Q: The target is a hydrolase from Bacteroidales, possibly one domain of it, with this sequence: MKIAVDFDGTIVEHAYPAIGKEIPFAVATLKRLQEDRHKLILWSVREGELLEEAVQWCKERGLEFYAVNRDYPEEEAEKNNHFSRKLKADLFIDDRNIGGLPDWGSIYEMVTHKLTFEDIYSGQDDDYQTSRHGNHHRSHHKKGFFARFK

The starting minibinder is: QSLFEEIEELFEELLETLYYLEPIIEDLEDSSGASSSERSILKILRSAVEDDYFLMLRERREFRRRQ

In silico complex, binder last:
């Protein structure tokens, strides 16, 4: 698959224009998805030197993208006259997706096994109905994250 | 609680532990006072944590599939 991946809030915590702390297993997961022959496209609002810093930050950690803010490496907007601002990707990983950003272990399983949010979160506690909206205890998002506050 | 459920909880506990170790190792790697040998050990530890994390994801999936 071609997978578009945001940077700020997705690979690293939000700290724009600075680079935040890596979100746990973000780089490790993305590298393993590349080993599984997925094509990763960095799709970021960063531009110019800020974008180059994000790319270099990833490269220093062994993560190199197939393309950056484009559908393929050789794409040139001025020459093709077909440049769209929306990427032609099969999947988009972004903390601003309607479902939010799952943990990177869950993302790995969703991509590798073609799972949905429903597949990840339908396995609630045995006697206990927990949902992302209806968790009557504490943090139904955190409950769904590992399903373990125990 | 069935043995299946207890094994699932062990997988979840291991995965959770590995998940929280990575940012701790990252903070130590970013420390400005670390020696060259300390940085080498931290790289080894981070690699081990990552390898075990993905190993546990795979083994949990295989365990579930066999049920």
């Amino acid at each position: 698959m071609k997978i578009a991946v945001d940077f700020d809030g997705t690979i690293v915590e939000h700290a724009y224009p600075a680079i935040g702390k890596e979100i746990p297993f973000a780089v490790a997961t993305l590298k393993r998805l590349q080993e599984d022959r997925h094509k990763l496209i960095l799709w970021s609002v960063r531009e110019g030197e800020l974008l180059e810093e994000a790319v270099q930050w990833c490269k220093e950690r062994g993560l190199e993208f197939y393309a950056v803010n484009r559908d393929y490496p050789e794409e040139e907007a001025e020459k093709n006259n077909h440049f769209s601002r929306k990427l032609k990707a099969d999947l988009f990983i972004d903390d601003r997706n309607i479902g939010g950003l799952p943990d990177w272990g869950s993302i790995y399983e969703m991509v590798t096994h073609k799972l949905t949010f429903e597949d990840i979160y339908s396995g609630q506690d045995d006697d206990y109905q927990t949902s992302r909206h209806g968790n009557h205890h504490r943090s139904h998002h955190k409950k769904g994250f590992f399903a373990r506050f125990k | 609680q069935s043995l299946f459920e207890e094994i699932e909880e062990l997988f979840e506990e291991l995965l959770e532990t590995l998940y929280y170790l990575e940012p701790i190792i990252e903070d130590l790697e970013d420390s400005s006072g670390a020696s060259s040998s300390e940085r080498s050990i931290l790289k080894i530890l981070r690699s081990a944590v990552e390898d075990d994390y993905f190993l546990m994801l795979r083994e949990r999936r295989e365990f579930r599939r066999r049920q």

A: Every structure and binding outcome here comes from computation, with nothing measured in an experiment.

Q: What happens with R61->Y? This arginine, in the binder's second helix, lies against the target's H113 and hydrogen bonds to it.

A: The mutant scores far below the starting design, which remains the baseline. No reliable binding arrangement emerges, so there are no new contacts to inspect. A rigid ring may be unable to replace the flexible arginine in this setting.

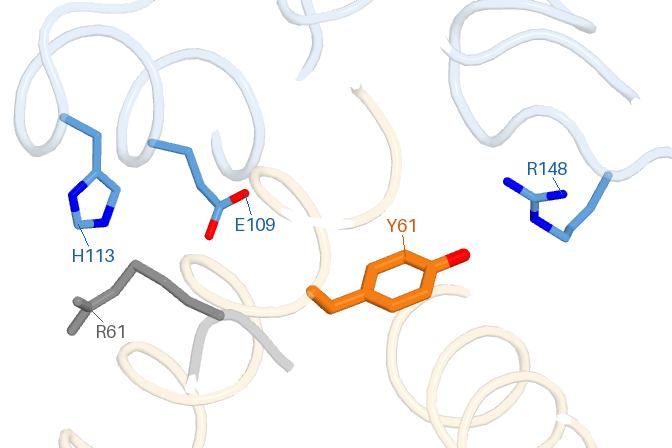
R61->Y overlaid on the earlier pose near target E109, H113 and R148, with the old side chain gray, the new one orange and target residues blue. Only one of the repeated predictions is pictured each time, with dashes for its possible hydrogen bonds; the text follows the consensus of the predictions, so the two can differ.

Q: And E26->M/F54->W? E26, in the first helix, is near the similarly charged target E22. F54, in the second, nestles among target A28, T29, R32 and Y108.

A: Predicted affinity is much lower, and the pair is dropped. M26 rests against target E22, while W54 keeps three of the phenylalanine's partners but loses A28. Binder Y53 gains a hydrogen bond to target D103, but the salt bridge from binder D51 to target R32 disappears. Tryptophan may be too bulky here, though its effect cannot be separated from the methionine's.

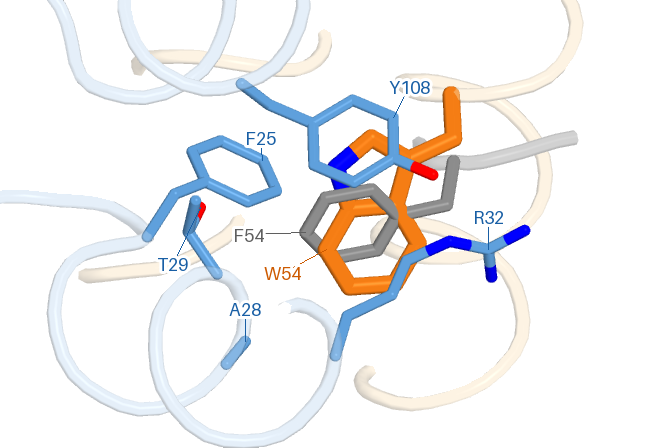
F54->W with target F25, A28, T29, R32 and Y108.

Q: What about Y19->I? This first-helix tyrosine touches target P24, F25, F145 and F146.

A: It is predicted to be neutral, so the baseline stays. The binder shifts, and I19 holds on to P24 and F25 without reaching F145 or F146. Binder Y53 again finds target D103. A smaller hydrophobic side chain seems sufficient, which suggests that the two lost contacts are dispensable or compensated for.

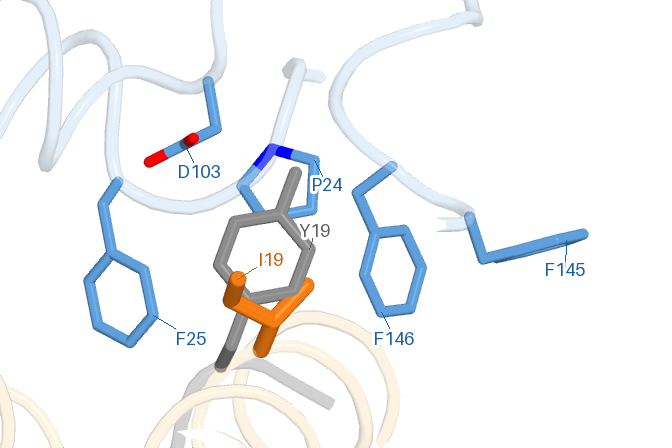
Y19->I with target P24, F25, D103, F145 and F146.

Q: How does Y19->E/F54->S do? It replaces both the ring on target P24, F25, F145 and F146 and the ring among A28, T29, R32 and Y108.

A: The pair is expected to hurt badly and is discarded. The prediction cannot settle on a complex. Putting a charge and a small polar group in place of two rings probably strips away too much nonpolar contact, but either change could be mainly responsible.

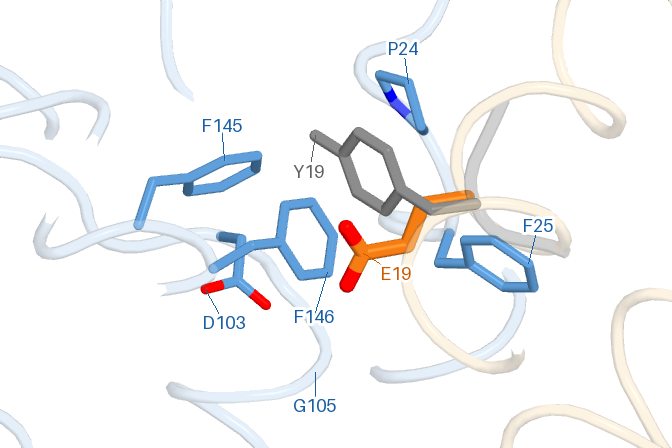
Y19->E overlaid on the earlier pose near target P24, F25, D103, G105, F145 and F146.

Q: What does P23->R/F54->L do? The first-helix proline touches target P24, and F54 is again in its four-residue niche.

A: The modelled interaction gets weaker, leaving the starting design in place. In a shifted pose, R23 keeps P24 and forms a salt bridge with target E13, and binder R64 pairs with target D127. L54, however, touches only R32. Leucine's poorer coverage of the niche plausibly outweighs the new charge pairs.

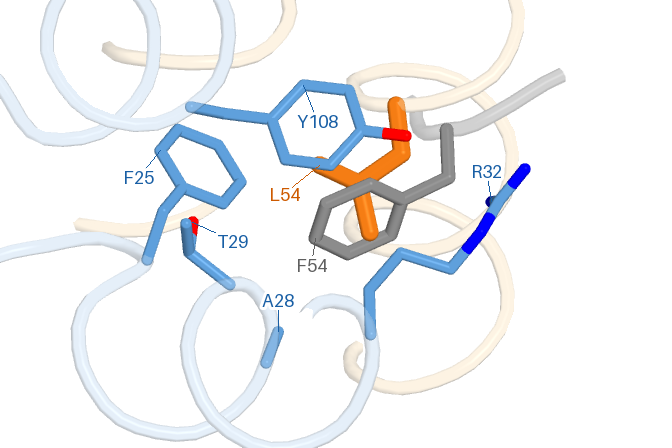
F54->L with target F25, A28, T29, R32 and Y108.

Q: And E22->Y/P23->R? Binder E22 touches target F25 and sits near the target's own E22, while P23 lies on target P24.

A: This mutant scores above the starting design and becomes the baseline. Y22 hydrogen bonds to target E22 and lies against it, P24 and F25. R23 keeps P24, forms a salt bridge with target E13 and hydrogen bonds to the backbone of target E22. As the pose adjusts, binder Y19 leaves F145 and F146, while binder E26, Y53 and R61 pick up target K21, D103 and E109, respectively.

The pair likely works by trading repulsion between acids for ring packing and complementary charge, and losing a proline may also steady the helix. Neither change is tested alone, so they share the credit.

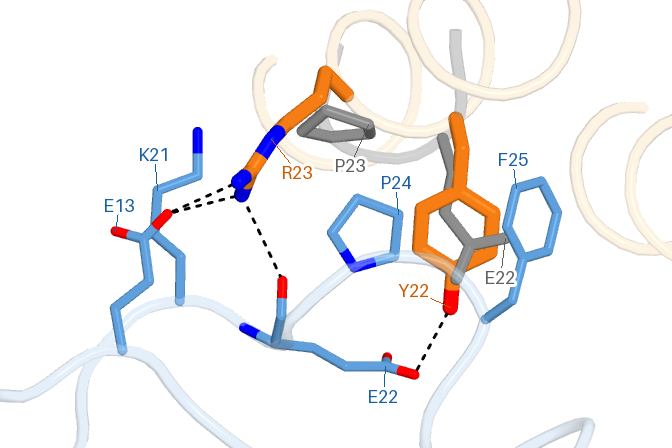
E22->Y/P23->R with target E13, K21, E22, P24 and F25, the old binder overlaid on the new pose.

Q: From that baseline, what about E13->L/E50->K? Binder E13, in the first helix, only grazes target F146. E50, in the second, rests on target F25 and A28.

A: The pair is predicted to be strongly deleterious and is not kept. No dependable placement of the binder results. A lysine at 50 might be unwelcome in the neighborhood of target R32, but that is a guess, and the leucine may contribute too.

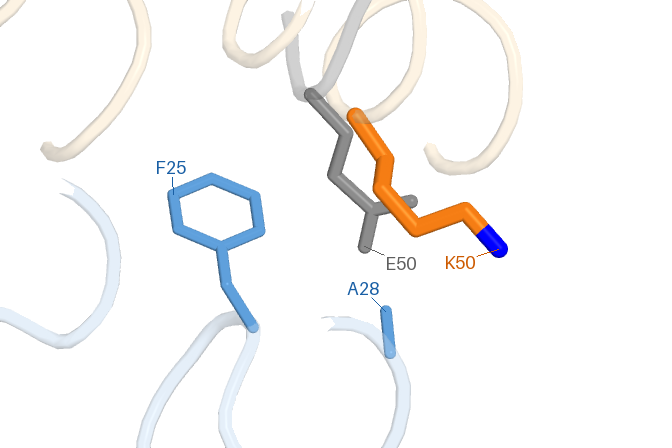
E50->K with target F25 and A28.

Q: How about R61->N? The arginine now lies against target E109 and H113, with a salt bridge to the first and a hydrogen bond to the second.

A: Predicted affinity is lower, so the arginine stays. N61 hydrogen bonds to both residues but no longer packs against either. The pose shifts, letting binder R60 pair with E109 and bringing binder R23 near the positive target K21. Hydrogen bonds from a short side chain apparently cannot replace the surface that a larger one covers.

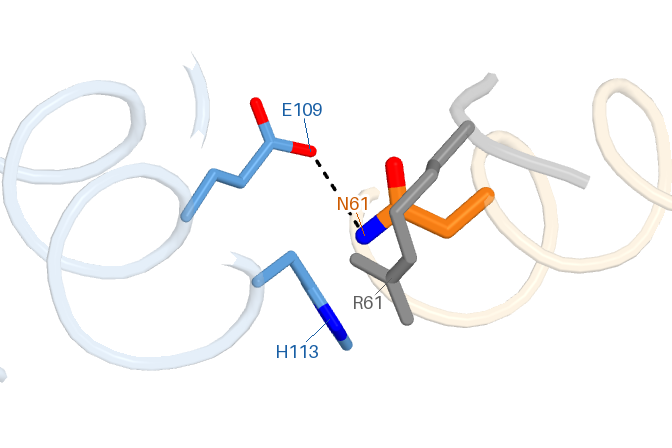
R61->N with target E109 and H113.

Q: What about E13->K by itself, at the binder position that just brushes target F146?

A: It scores level with the baseline and is not adopted. The binder moves somewhat, and K13 has no lasting contact with the target. Tolerating a charge reversal suggests that this position is peripheral.

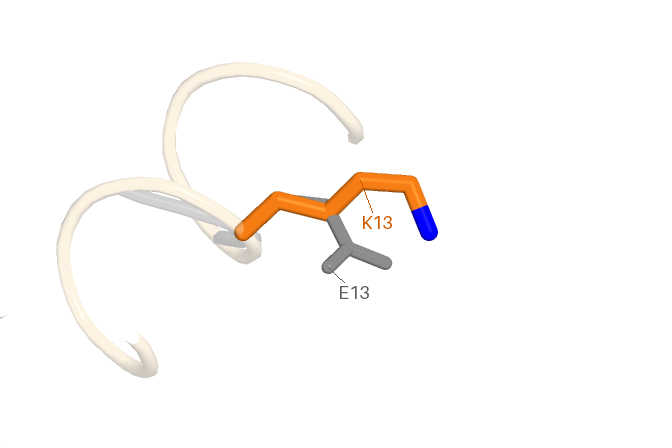
E13->K, with the old binder overlaid on the new pose and no target residue close enough to draw.

Q: And E16->L/E50->Y? E16, in the first helix, makes glancing contact with target K143, and E50 lies on target F25 and A28.

A: The modelled interaction gets much weaker, and both changes are set aside. The binder takes a different pose, in which L16 has no consistent partner. Y50 touches F25 and R32 and hydrogen bonds to T29, but loses A28. The ring may not fit where glutamate does. Both mutants that replace E50 fare badly, although each carries a second change.

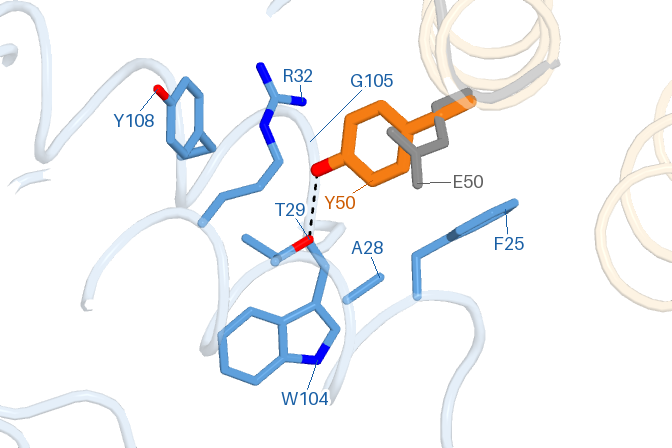
E50->Y with target F25, A28, T29, R32, W104, G105 and Y108, the old binder overlaid on the new pose.

Q: What does Y20->R do? This first-helix tyrosine only skims target F149.

A: Predicted affinity is essentially unchanged, and the baseline holds. The pose shifts, with R20 making no persistent target contact. The tyrosine's light touch probably contributes little.

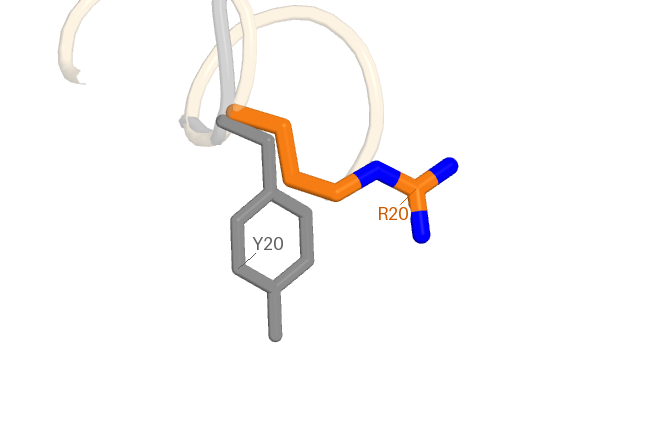
Y20->R, with the old binder overlaid on the new pose and no target residue in drawing range.

Q: And Y20->W, a larger ring in place of the one skimming F149?

A: This too is predicted to be neutral, so Y20 remains. The binder shifts, and W20 finds no regular partner either. With a charge and a big aromatic equally tolerated, the position seems to lie outside the working interface.

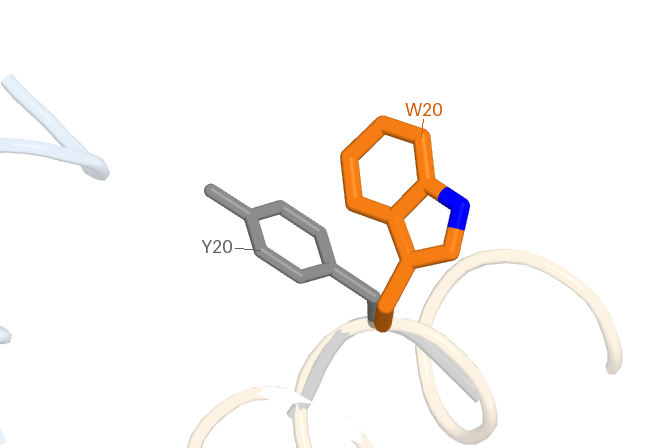
Y20->W, with the old binder overlaid on the new pose and no target residue near enough to show.

Q: What about R61->Y on the present baseline, where the arginine engages both target E109 and H113?

A: Here it is expected to help, and it joins Y22 and R23 in the baseline. Y61 lies against H113, and in the shifted pose binder R60 takes over the salt bridge to E109. Binder Y22 stops packing against target E22, Y53 loses its bond to target D103, and R23 approaches target K21.

Asparagine also lets R60 reach E109, so the tyrosine's advantage is probably its broad contact with the histidine. Yet this same change is predicted to be very harmful in the starting design. Y22 and R23 may anchor the binder well enough to accommodate it, though the contacts do not establish that.

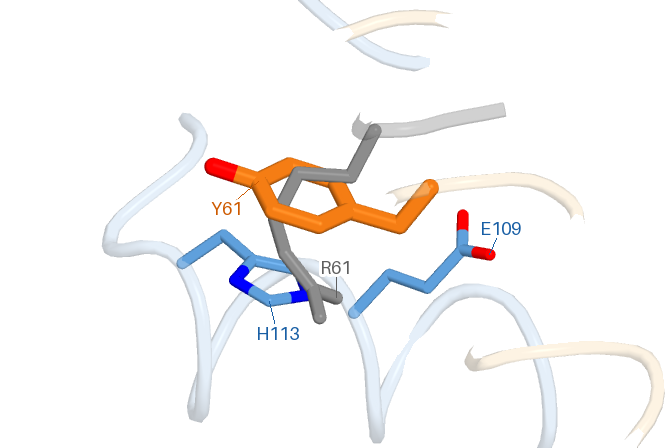
R61->Y with target E109 and H113.

Q: How does E26->L fare? The glutamate touches target K21 and is still close to the negative target E22.

A: Predicted affinity is higher, and the leucine is carried forward. L26 rests against target E22, and binder Y22 gives up its hydrogen bond to that residue as the pose shifts. Leucine probably relieves the repulsion while covering the glutamate's carbon chain. Methionine makes a similar contact in the earlier mutant, which suggests, without proving, that W54 is the problem there.

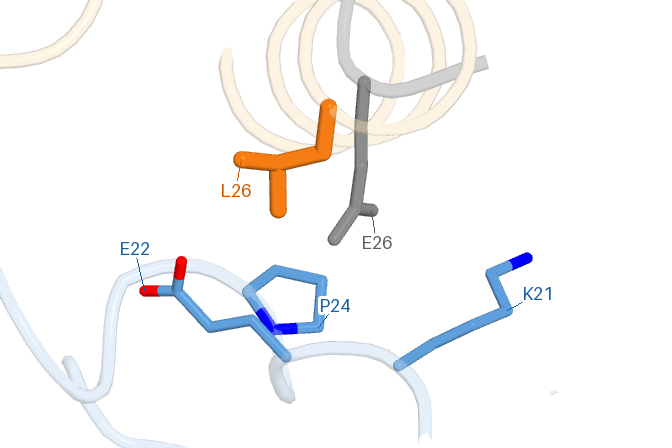
E26->L with target K21, E22 and P24.

Q: And R66->A? This arginine, near the end of the second helix, has no stable contact with the target.

A: The mutant scores far below the baseline, so R66 is retained. The complex can no longer be placed with any certainty. The contacts offer no explanation for this.

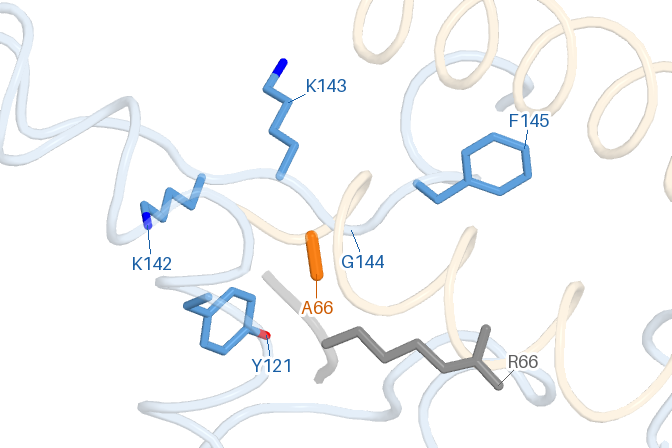
R66->A overlaid on the earlier pose near target Y121, K142, K143, G144 and F145.

Q: What about F54->M alone, with the phenylalanine still among target A28, T29, R32 and Y108?

A: It is expected to hurt severely and is rejected. M54 keeps A28 and T29 but loses R32 and Y108. Binder D51 loses its salt bridge to R32, and binder R58 comes near that same positive residue. A new contact from binder L15 to target F146 and the restored hydrogen bond from binder Y22 to target E22 do not compensate.

This mutant isolates position 54 and agrees with the paired ones containing tryptophan, serine and leucine. Phenylalanine's flat ring appears to have the size and shape to span the niche, and may help position R32 for D51.

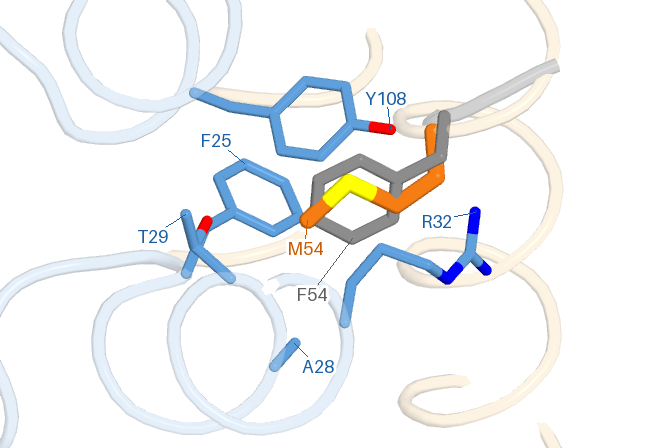
F54->M with target F25, A28, T29, R32 and Y108.

Q: Which design comes out best overall?

A: The one carrying E22->Y/P23->R/E26->L/R61->Y, which scores far above the start and has a confidently predicted interface. Its sequence is: QSLFEEIEELFEELLETLYYLYRIILDLEDSSGASSSERSILKILRSAVEDDYFLMLRERYEFRRRQ

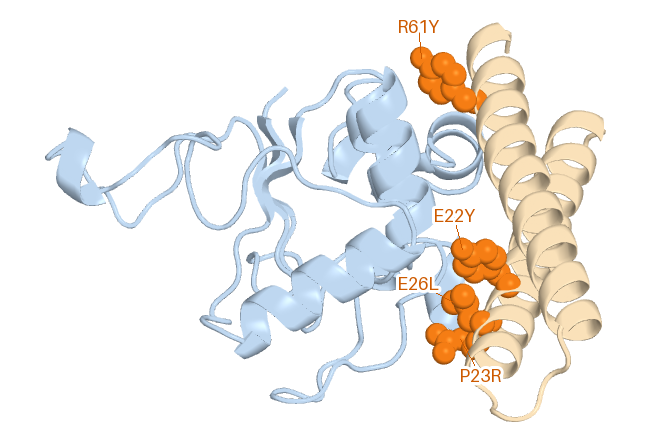
The whole final complex, with the target pale blue, the binder pale orange and the side chains that differ from the start as orange spheres.

Q: What does this target want from a binder?

A: The predictions favor nonpolar coverage of target P24 and F25, supplied by binder Y19, Y22, V49 and Y53, with isoleucine also tolerated at 19. They favor phenylalanine at 54 for the niche formed by target A28, T29, R32 and Y108. Facing target E22, they prefer uncharged side chains such as Y22 and L26, accompanied by R23. With Y22 and R23 present, tyrosine at 61 suits target H113.

Salt bridges border these patches in the final model: binder E16, D27, D51 and R60 pair with target R148, K21, R32 and E109, respectively. Binder L57 covers target G105 and E109. Positions 13 and 20 appear to have some freedom.

The predictions argue against acids facing target E22, any of the tested replacements for F54, and shortening position 61 to asparagine. They also suggest caution in replacing E50, and in removing R66 despite its lack of a steady partner.